# Fitting a helical minibinder to the TrpR-like protein YerC/YecD

How do you grip a surface where small side chains sit among charged ones? This site on the bacterial TrpR-like protein YerC/YecD is mostly helical, with alanines and serines flanked by tyrosine, glutamate, arginine and lysine. A binder has to cover the nonpolar parts while compensating the polar groups for any water it displaces.

Target: MAEWDNQETADLMRAVLSLKNASEAKRFFRDLLTEGELLEMGRRWKAARMLHDGASYATVEAETGLSSATVARISKWLKEGTGGYRVVLKRLS

Starting binder, 87 residues: SEEEEELEEIYKIFAEYLRKADEFKAKGDIEGFLEWLKKNIEELAKRVKAHPDRVKEFLKELLKEMGVSEEDLEEVMKLFEEALKAQ

Backbone model:
């Protein structure tokens, strides 16, 4: 069992699945995370969407302000991760 | 563009190093990752002809993610700088 896949993260997933709308999701994540953490998550999700849509790495770096290490990890996980990005991107398309 | 193609090649290298880091982390073998990285640092310097600053920042972030001590991080960065100069 991977370290990140534990009872605490399972409990978090149950909380996430209980959210009914955007207002509840915004309040929950703003309470759970610092403002900086939430902003970073937003930039990471934007980068995932841009890479999925075929944007160049230069454009992603410029528009998100994320480091090359972060963009590289997002790109890798889009292709070879757990499929989580791809599930959500497909549903929102 | 030529810059976009150079970044594509560098991102392929980043993916290789991320895979290796993930393999060693899954085994709980951070010291093995450090040994592998030091052994490959000269080859990395040869492969990155453009954007050495991006590669330096990538290495710093990767080593921090792996939980490497500040002393070991500084050693790796020194080896990389020396390898770049030896080009």
């Amino acid at each position: 069992m991977a370290e990140w896949d534990n009872q605490e993260t399972a409990d978090l997933m149950r909380a996430v699945l209980s959210l009914k709308n955007a207002s509840e999701a915004k309040r929950f994540f703003r309470d759970l995370l610092t403002e900086g953490e939430l902003l970073e998550m937003g930039r990471r999700w934007k980068a995932a969407r841009m890479l999925h849509d075929g944007a160049s790495y230069a454009t992603v770096e410029a528009e998100t302000g994320l480091s090359s290490a972060t963009v590289a990890r997002i790109s890798k996980w889009l292709k070879e991760g757990t499929g989580g990005y791809r599930v959500v991107l497909k549903r929102l398309s | 563009s030529e810059e976009e193609e150079e970044l594509e090649e560098i991102y392929k290298i980043f993916a290789e190093y991320l895979r290796k880091a993930d393999e060693f982390k899954a085994k709980g073998d951070i010291e093995g990752f450090l040994e592998w990285l030091k052994k490959n640092i000269e080859e990395l310097a040869k492969r990155v002809k453009a954007h050495p600053d991006r590669v330096k920042e990538f290495l710093k972030e990767l080593l921090k993610e792996m939980g490497v001590s500040e002393e070991d991080l500084e050693e790796v960065m020194k080896l990389f700088e020396e390898a770049l100069k030896a080009q």

All structures and effects on binding here come from computation rather than experiment. Each step mutates the template, meaning the best design so far, and mutations are dropped unless noted.

## Step 1: D22W/E65W

Binder Asp22 forms salt bridges with target Arg73 and Lys76, and binder Glu65 also pairs with Arg73. With tryptophan at both positions, the modelled interaction gets weaker. Trp22 lies against target Lys76 and Trp77, and Trp65 against Arg73, but aromatic contact apparently does not repay the lost charge pairing.

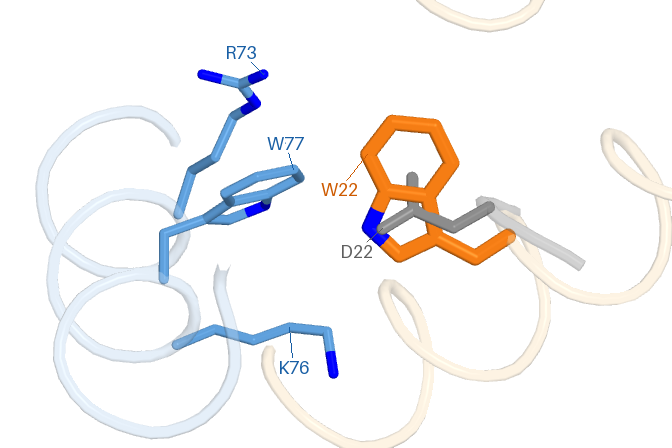
D22W beside target Arg73, Lys76 and Trp77, with the old side chain gray, the new one orange and target residues blue. In every panel, a dashed line is a polar contact in that particular model; the description keeps to bonds found in a majority of the models.

## Step 2: R54M/E61F

Binder Arg54 pairs with target Glu61, while the binder's own Glu61 hydrogen-bonds to target Ser67 and touches Ala69. Making both hydrophobic leaves the modelled interaction much weaker. Met54 meets target Ser68 and Phe61 stays on Ala69. Binder Tyr11 gains a hydrogen bond to the Ser68 backbone, probably too little to replace the lost polar links.

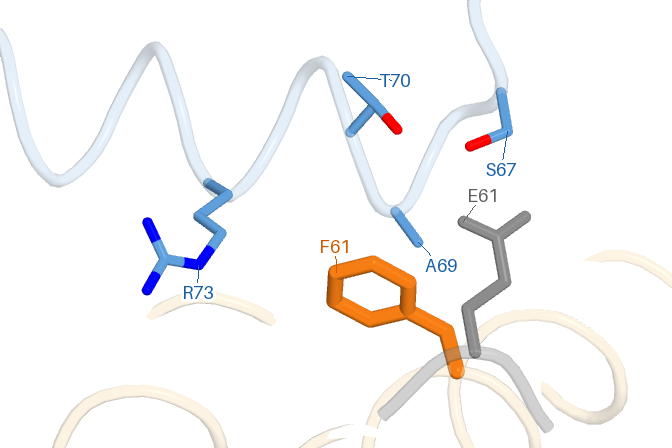
E61F with target Ser67, Ala69, Thr70 and Arg73.

## Step 3: F58W/E65Q

Binder Phe58 rests on target Ala69, and Glu65 pairs with target Arg73. Enlarging the ring and neutralizing the acid weakens the modelled interaction sharply. No reliable binding arrangement emerges, so crowding near Ala69 and loss of charge are only guesses at the cause.

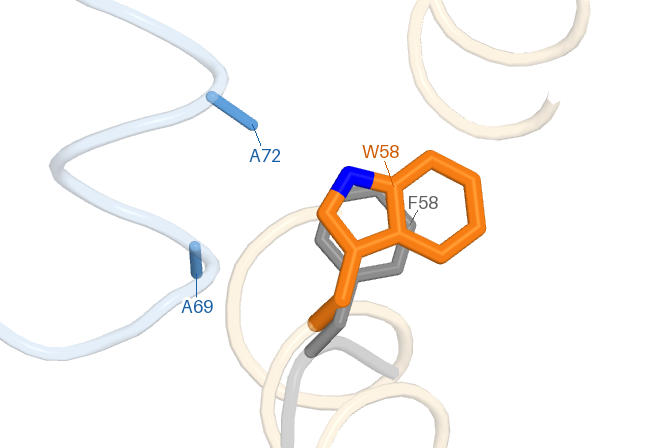
F58W with target Ala69 and Ala72.

## Step 4: L18F/E61K

Binder Leu18 touches target Ala72, Arg73 and Lys76, and binder Glu61 contacts Ser67 and Ala69. The modelled interaction comes out weaker. Phe18 keeps the same neighbours, Lys61 hydrogen-bonds to target Thr70 instead of Ser67, and binder Phe14 reaches Ser68. Binder Asp22, however, loses its bridge to Arg73. The bulkier ring or the added positive charge could be disturbing this basic patch.

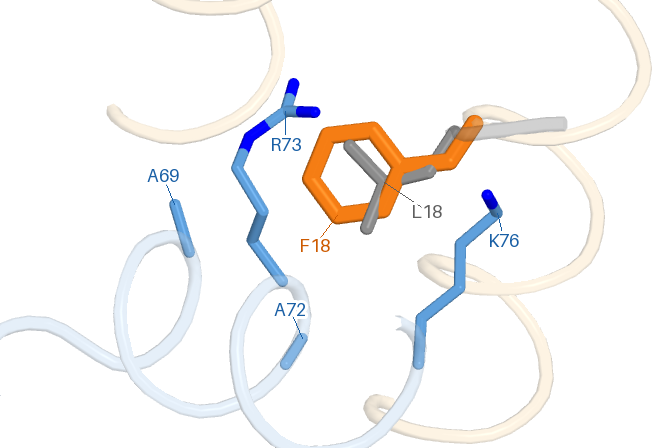
L18F with target Ala69, Ala72, Arg73 and Lys76.

## Step 5: Y11W/R19E

Binder Tyr11 nestles among target Tyr57, Ser68, Val71 and Ala72 and hydrogen-bonds to target Glu61. Binder Arg19 leans on target Lys76 and pairs with Glu80. This pair of mutations makes the modelled interaction far weaker, with no dependable placement of the binder. Tryptophan may not fit the tyrosine's niche, and Glu19 might repel Glu80.

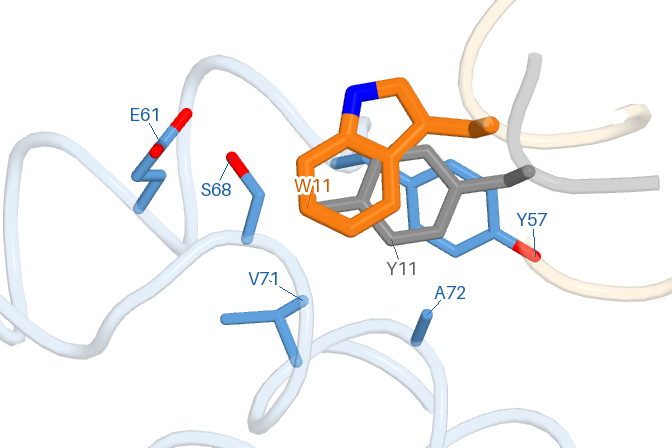
Y11W with target Tyr57, Glu61, Ser68, Val71 and Ala72.

## Step 6: E4I/F14Y

Binder Glu4 only grazes target Ser56, while Phe14 sits on target Ala72. The modelled interaction is essentially unchanged, and the template stays. Ile4 remains peripheral, and Tyr14 touches Ser68 as well as Ala72. There seems to be room for the hydroxyl but little use for it.

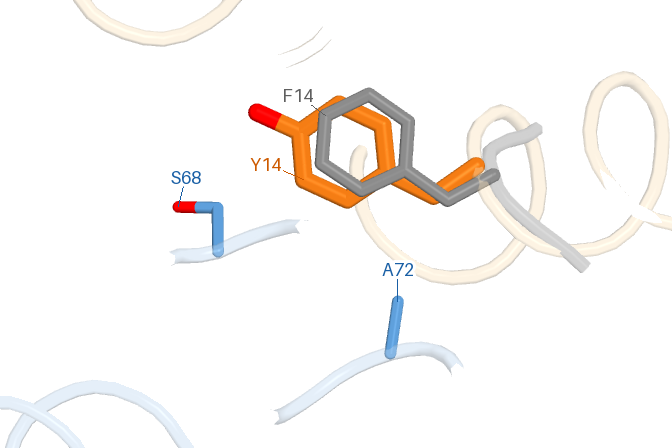
F14Y with target Ser68 and Ala72.

## Step 7: L18M/R54F

Binder Leu18 covers target Ala72, Arg73 and Lys76, and Arg54 bridges to target Glu61. With methionine and phenylalanine in their places, the modelled interaction weakens greatly. The binder docks differently, putting Met18 by target Tyr57 and Ala72 and Phe54 by Lys76. Losing the salt bridge may help unseat it, though step 2 removed that bridge without such a shift.

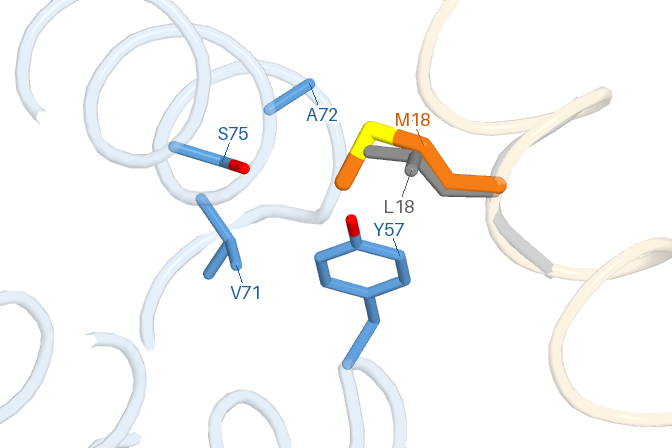
L18M, with the old binder laid onto the new pose, near target Tyr57, Val71, Ala72 and Ser75.

## Step 8: L18E/E61D

Here binder Leu18, which lies over target Ala72, Arg73 and Lys76, becomes acidic, and binder Glu61, the partner of Ser67 and Ala69, is shortened. The result is a much weaker modelled interaction and no trustworthy complex. Despite the nearby positive charges, position 18 may need a nonpolar side chain, and aspartate may fall short of Ser67.

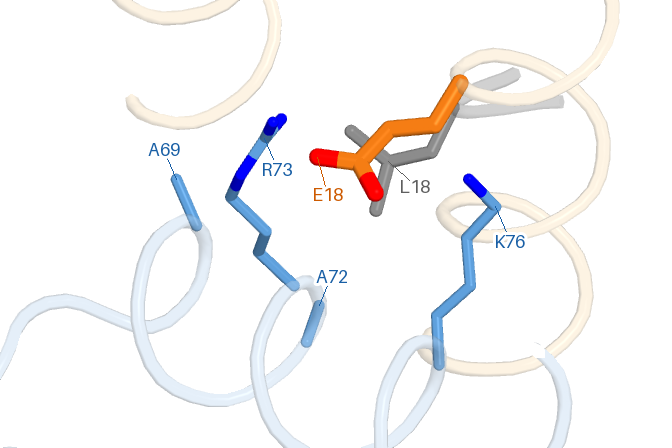
L18E with target Ala69, Ala72, Arg73 and Lys76.

## Step 9: L7I/R19A

Binder Leu7 contacts target Ala58, and Arg19 contacts target Lys76 and Glu80. The modelled interaction gets stronger, and this design becomes the template. Ile7 just brushes Tyr57 and Ala58, Ala19 hardly reaches Lys76, and binder Tyr11 now also presses against target Glu61. The bridge to Glu80 appears dispensable. Removing a positive charge beside Lys76 may help, as may better seating of Tyr11.

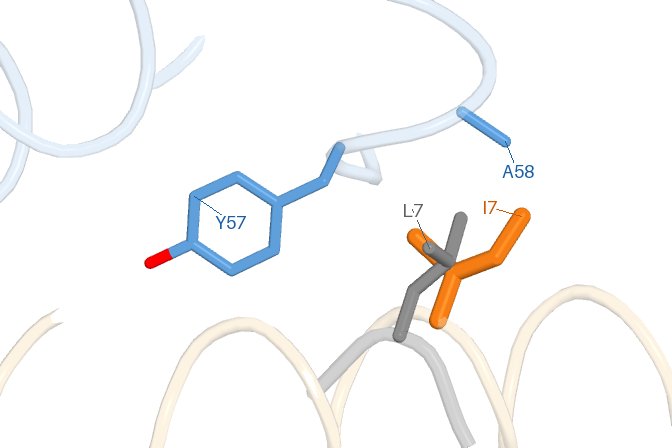
L7I with target Tyr57 and Ala58.

## Step 10: Y11M/E57D

In this template, binder Tyr11 fills its niche and hydrogen-bonds to target Glu61 and Ser68, while binder Glu57 touches target Ser67. After both mutations the modelled interaction is far weaker. Met11 keeps most of the packing but neither hydrogen bond, and Asp57 has no lasting contact. Binder Arg54 gains a hydrogen bond to Ser68, while Leu18 leaves Lys76. Losing the tyrosine's ring and hydroxyl is the likelier cost.

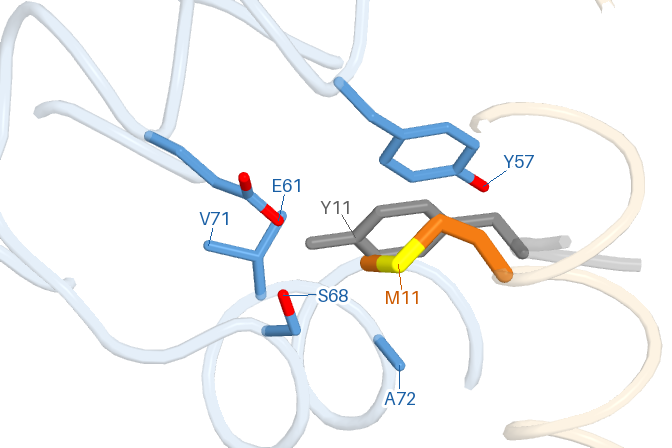
Y11M with target Tyr57, Glu61, Ser68, Val71 and Ala72.

## Step 11: I7Y/Y11F

Binder Ile7 skims target Tyr57 and Ala58, and Tyr11 offers its hydroxyl to target Glu61 and Ser68. Moving the tyrosine one helical turn causes a large weakening of the modelled interaction. Phe11 retains the ring contacts without the hydrogen bonds, while Tyr7 lies against Tyr57 and Ala58 and bonds to target Glu61. Binder Leu18 and Glu57 lose Lys76 and Ser67, respectively. The hydroxyl's exact location seems to matter, although Tyr7 could carry its own cost.

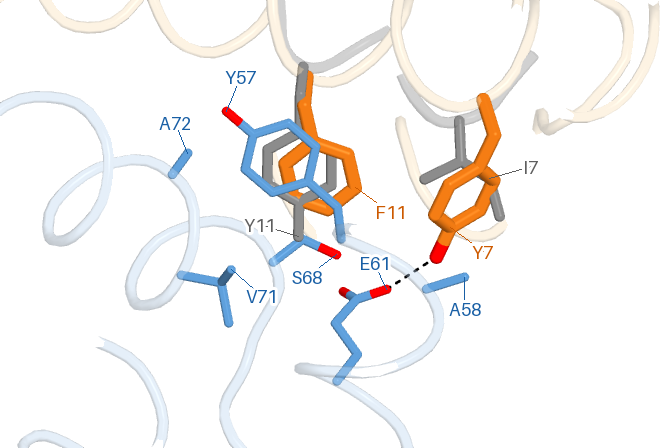
Y11F and I7Y with target Tyr57, Ala58, Glu61, Ser68, Val71 and Ala72.

## Step 12: D22Q/E61K

Binder Asp22 pairs with target Arg73 and Lys76, and binder Glu61 contacts Ser67 and Ala69. Replacing both acids makes the modelled interaction much weaker. Gln22 manages only a hydrogen bond to Lys76, while Lys61 preserves the glutamate's contacts. Binder Arg54 engages Ser68, and Glu57 leaves Ser67. Lost salt bridges and a more positive face opposite Arg73 are the probable cause.

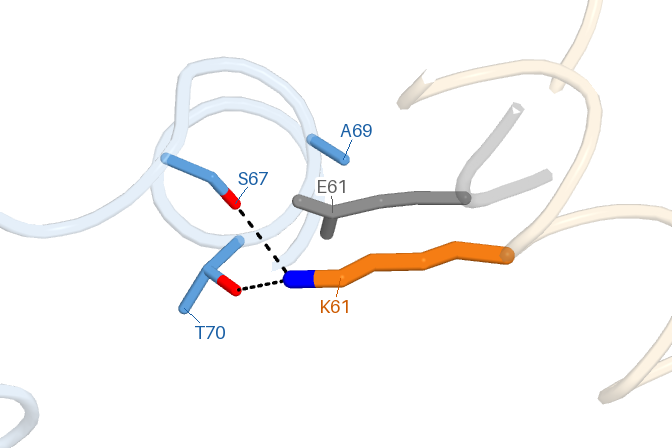
E61K with target Ser67, Ala69 and Thr70.

## Step 13: E61V/E65N

Binder Glu61 hydrogen-bonds to target Ser67 beside Ala69, and Glu65 pairs with Arg73. With shorter, neutral replacements, the modelled interaction weakens. Val61 keeps only Ala69, and Asn65 finds no steady partner. Binder Tyr11 and Arg54 gain hydrogen bonds to Ser68, but Glu57 loses Ser67 and Asp22 loses Arg73. Stripping Arg73 of its acidic partners plausibly outweighs the gains.

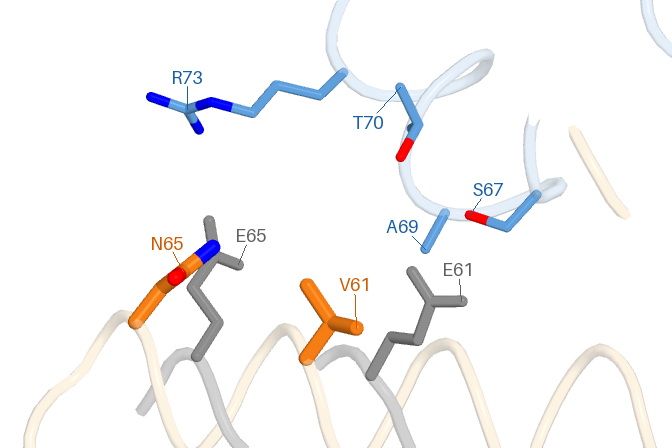
E61V and E65N with target Ser67, Ala69, Thr70 and Arg73.

## Step 14: A15I/E57N

Binder Ala15 makes no consistent contact, and Glu57 touches target Ser67. These mutations strengthen the modelled interaction, and both enter the template. Ile15 now lies against target Lys76, which binder Leu18 gives up, while Asn57 makes no lasting contact. Isoleucine probably covers the lysine's hydrocarbon stem well, though a contribution from Asn57 cannot be excluded.

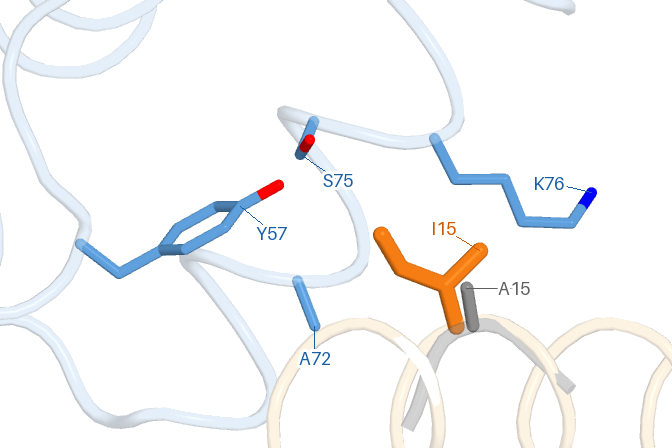
A15I with target Tyr57, Ala72, Ser75 and Lys76.

## Step 15: E8P/R54Q

Binder Glu8 rests against target Tyr57 and hydrogen-bonds to its backbone, while Arg54 pairs with target Glu61. The modelled interaction becomes far weaker. Pro8 and binder Ile7 touch Tyr57, but the backbone bond is gone. Gln54 trades the salt bridge for a hydrogen bond to Ser68, and binder Tyr11 no longer presses on target Glu61. Besides these losses, proline may distort the first helix.

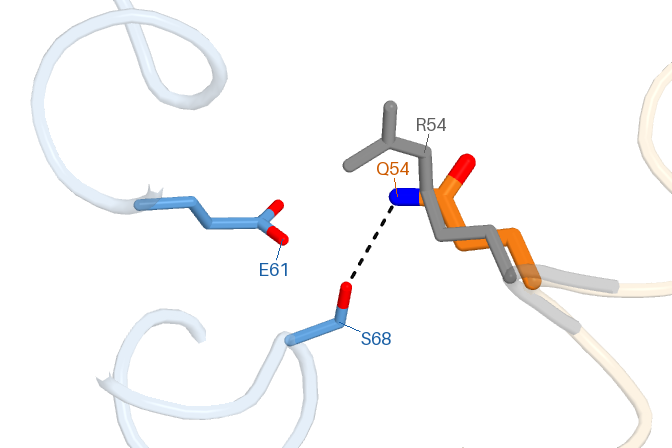
R54Q with target Glu61 and Ser68.

## Step 16: F14L/I15G

In the current template, binder Phe14 touches target Ser68 and Ile15 covers Lys76. Shrinking both gives a weaker modelled interaction. Leu14 contacts Ala72, and Gly15 has no steady contact. Binder Arg54 adds contacts with target Glu61 and Ser68, but Tyr11 loses its hydrogen bond to Ser68. Reduced packing and glycine's poor helix propensity are both plausible reasons.

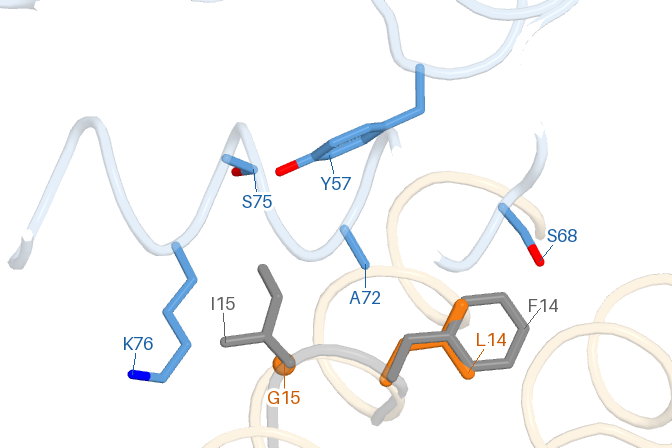
F14L and I15G with target Tyr57, Ser68, Ala72, Ser75 and Lys76.

## What the predictions favor

The best design is the step 14 template, carrying L7I/A15I/R19A/E57N. Its modelled interaction is much stronger than the starting binder's, and its interface is confidently predicted.

Final binder: SEEEEEIEEIYKIFIEYLAKADEFKAKGDIEGFLEWLKKNIEELAKRVKAHPDRVKNFLKELLKEMGVSEEDLEEVMKLFEEALKAQ

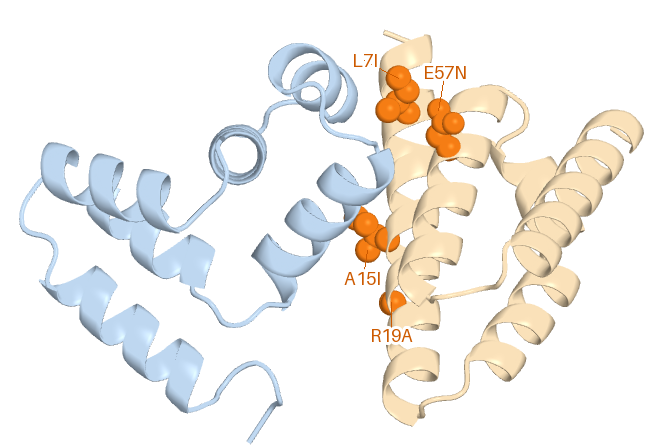
The whole final complex, with the target pale blue, the binder pale orange and side chains that differ from the start as orange spheres.

Mutations always came in pairs, so single-position preferences are inferences. The predictions favor tyrosine at binder position 11, its ring among target Tyr57, Ser68, Val71 and Ala72 and its hydroxyl reaching target Glu61 and Ser68. Around it they favor nonpolar packing: an aromatic at 14 near Ser68, isoleucine at 15 on Lys76, leucine at 18 on Ala72 and Arg73, and phenylalanine at 58 on Ala69.

The preferred polar contacts are binder Asp22 and Glu65 facing target Arg73, with Asp22 also serving Lys76. Binder Arg54 pairs with target Glu61, binder Glu61 reaches Ser67, and binder Glu8 bonds to the Tyr57 backbone. Positions 4, 7, 19 and 57 appear to need little direct contact.

The predictions argue against replacing those charged residues with hydrophobic or neutral ones, removing the hydroxyl at 11, placing lysine at 61 or an acid at 18, and putting proline or glycine into the first helix.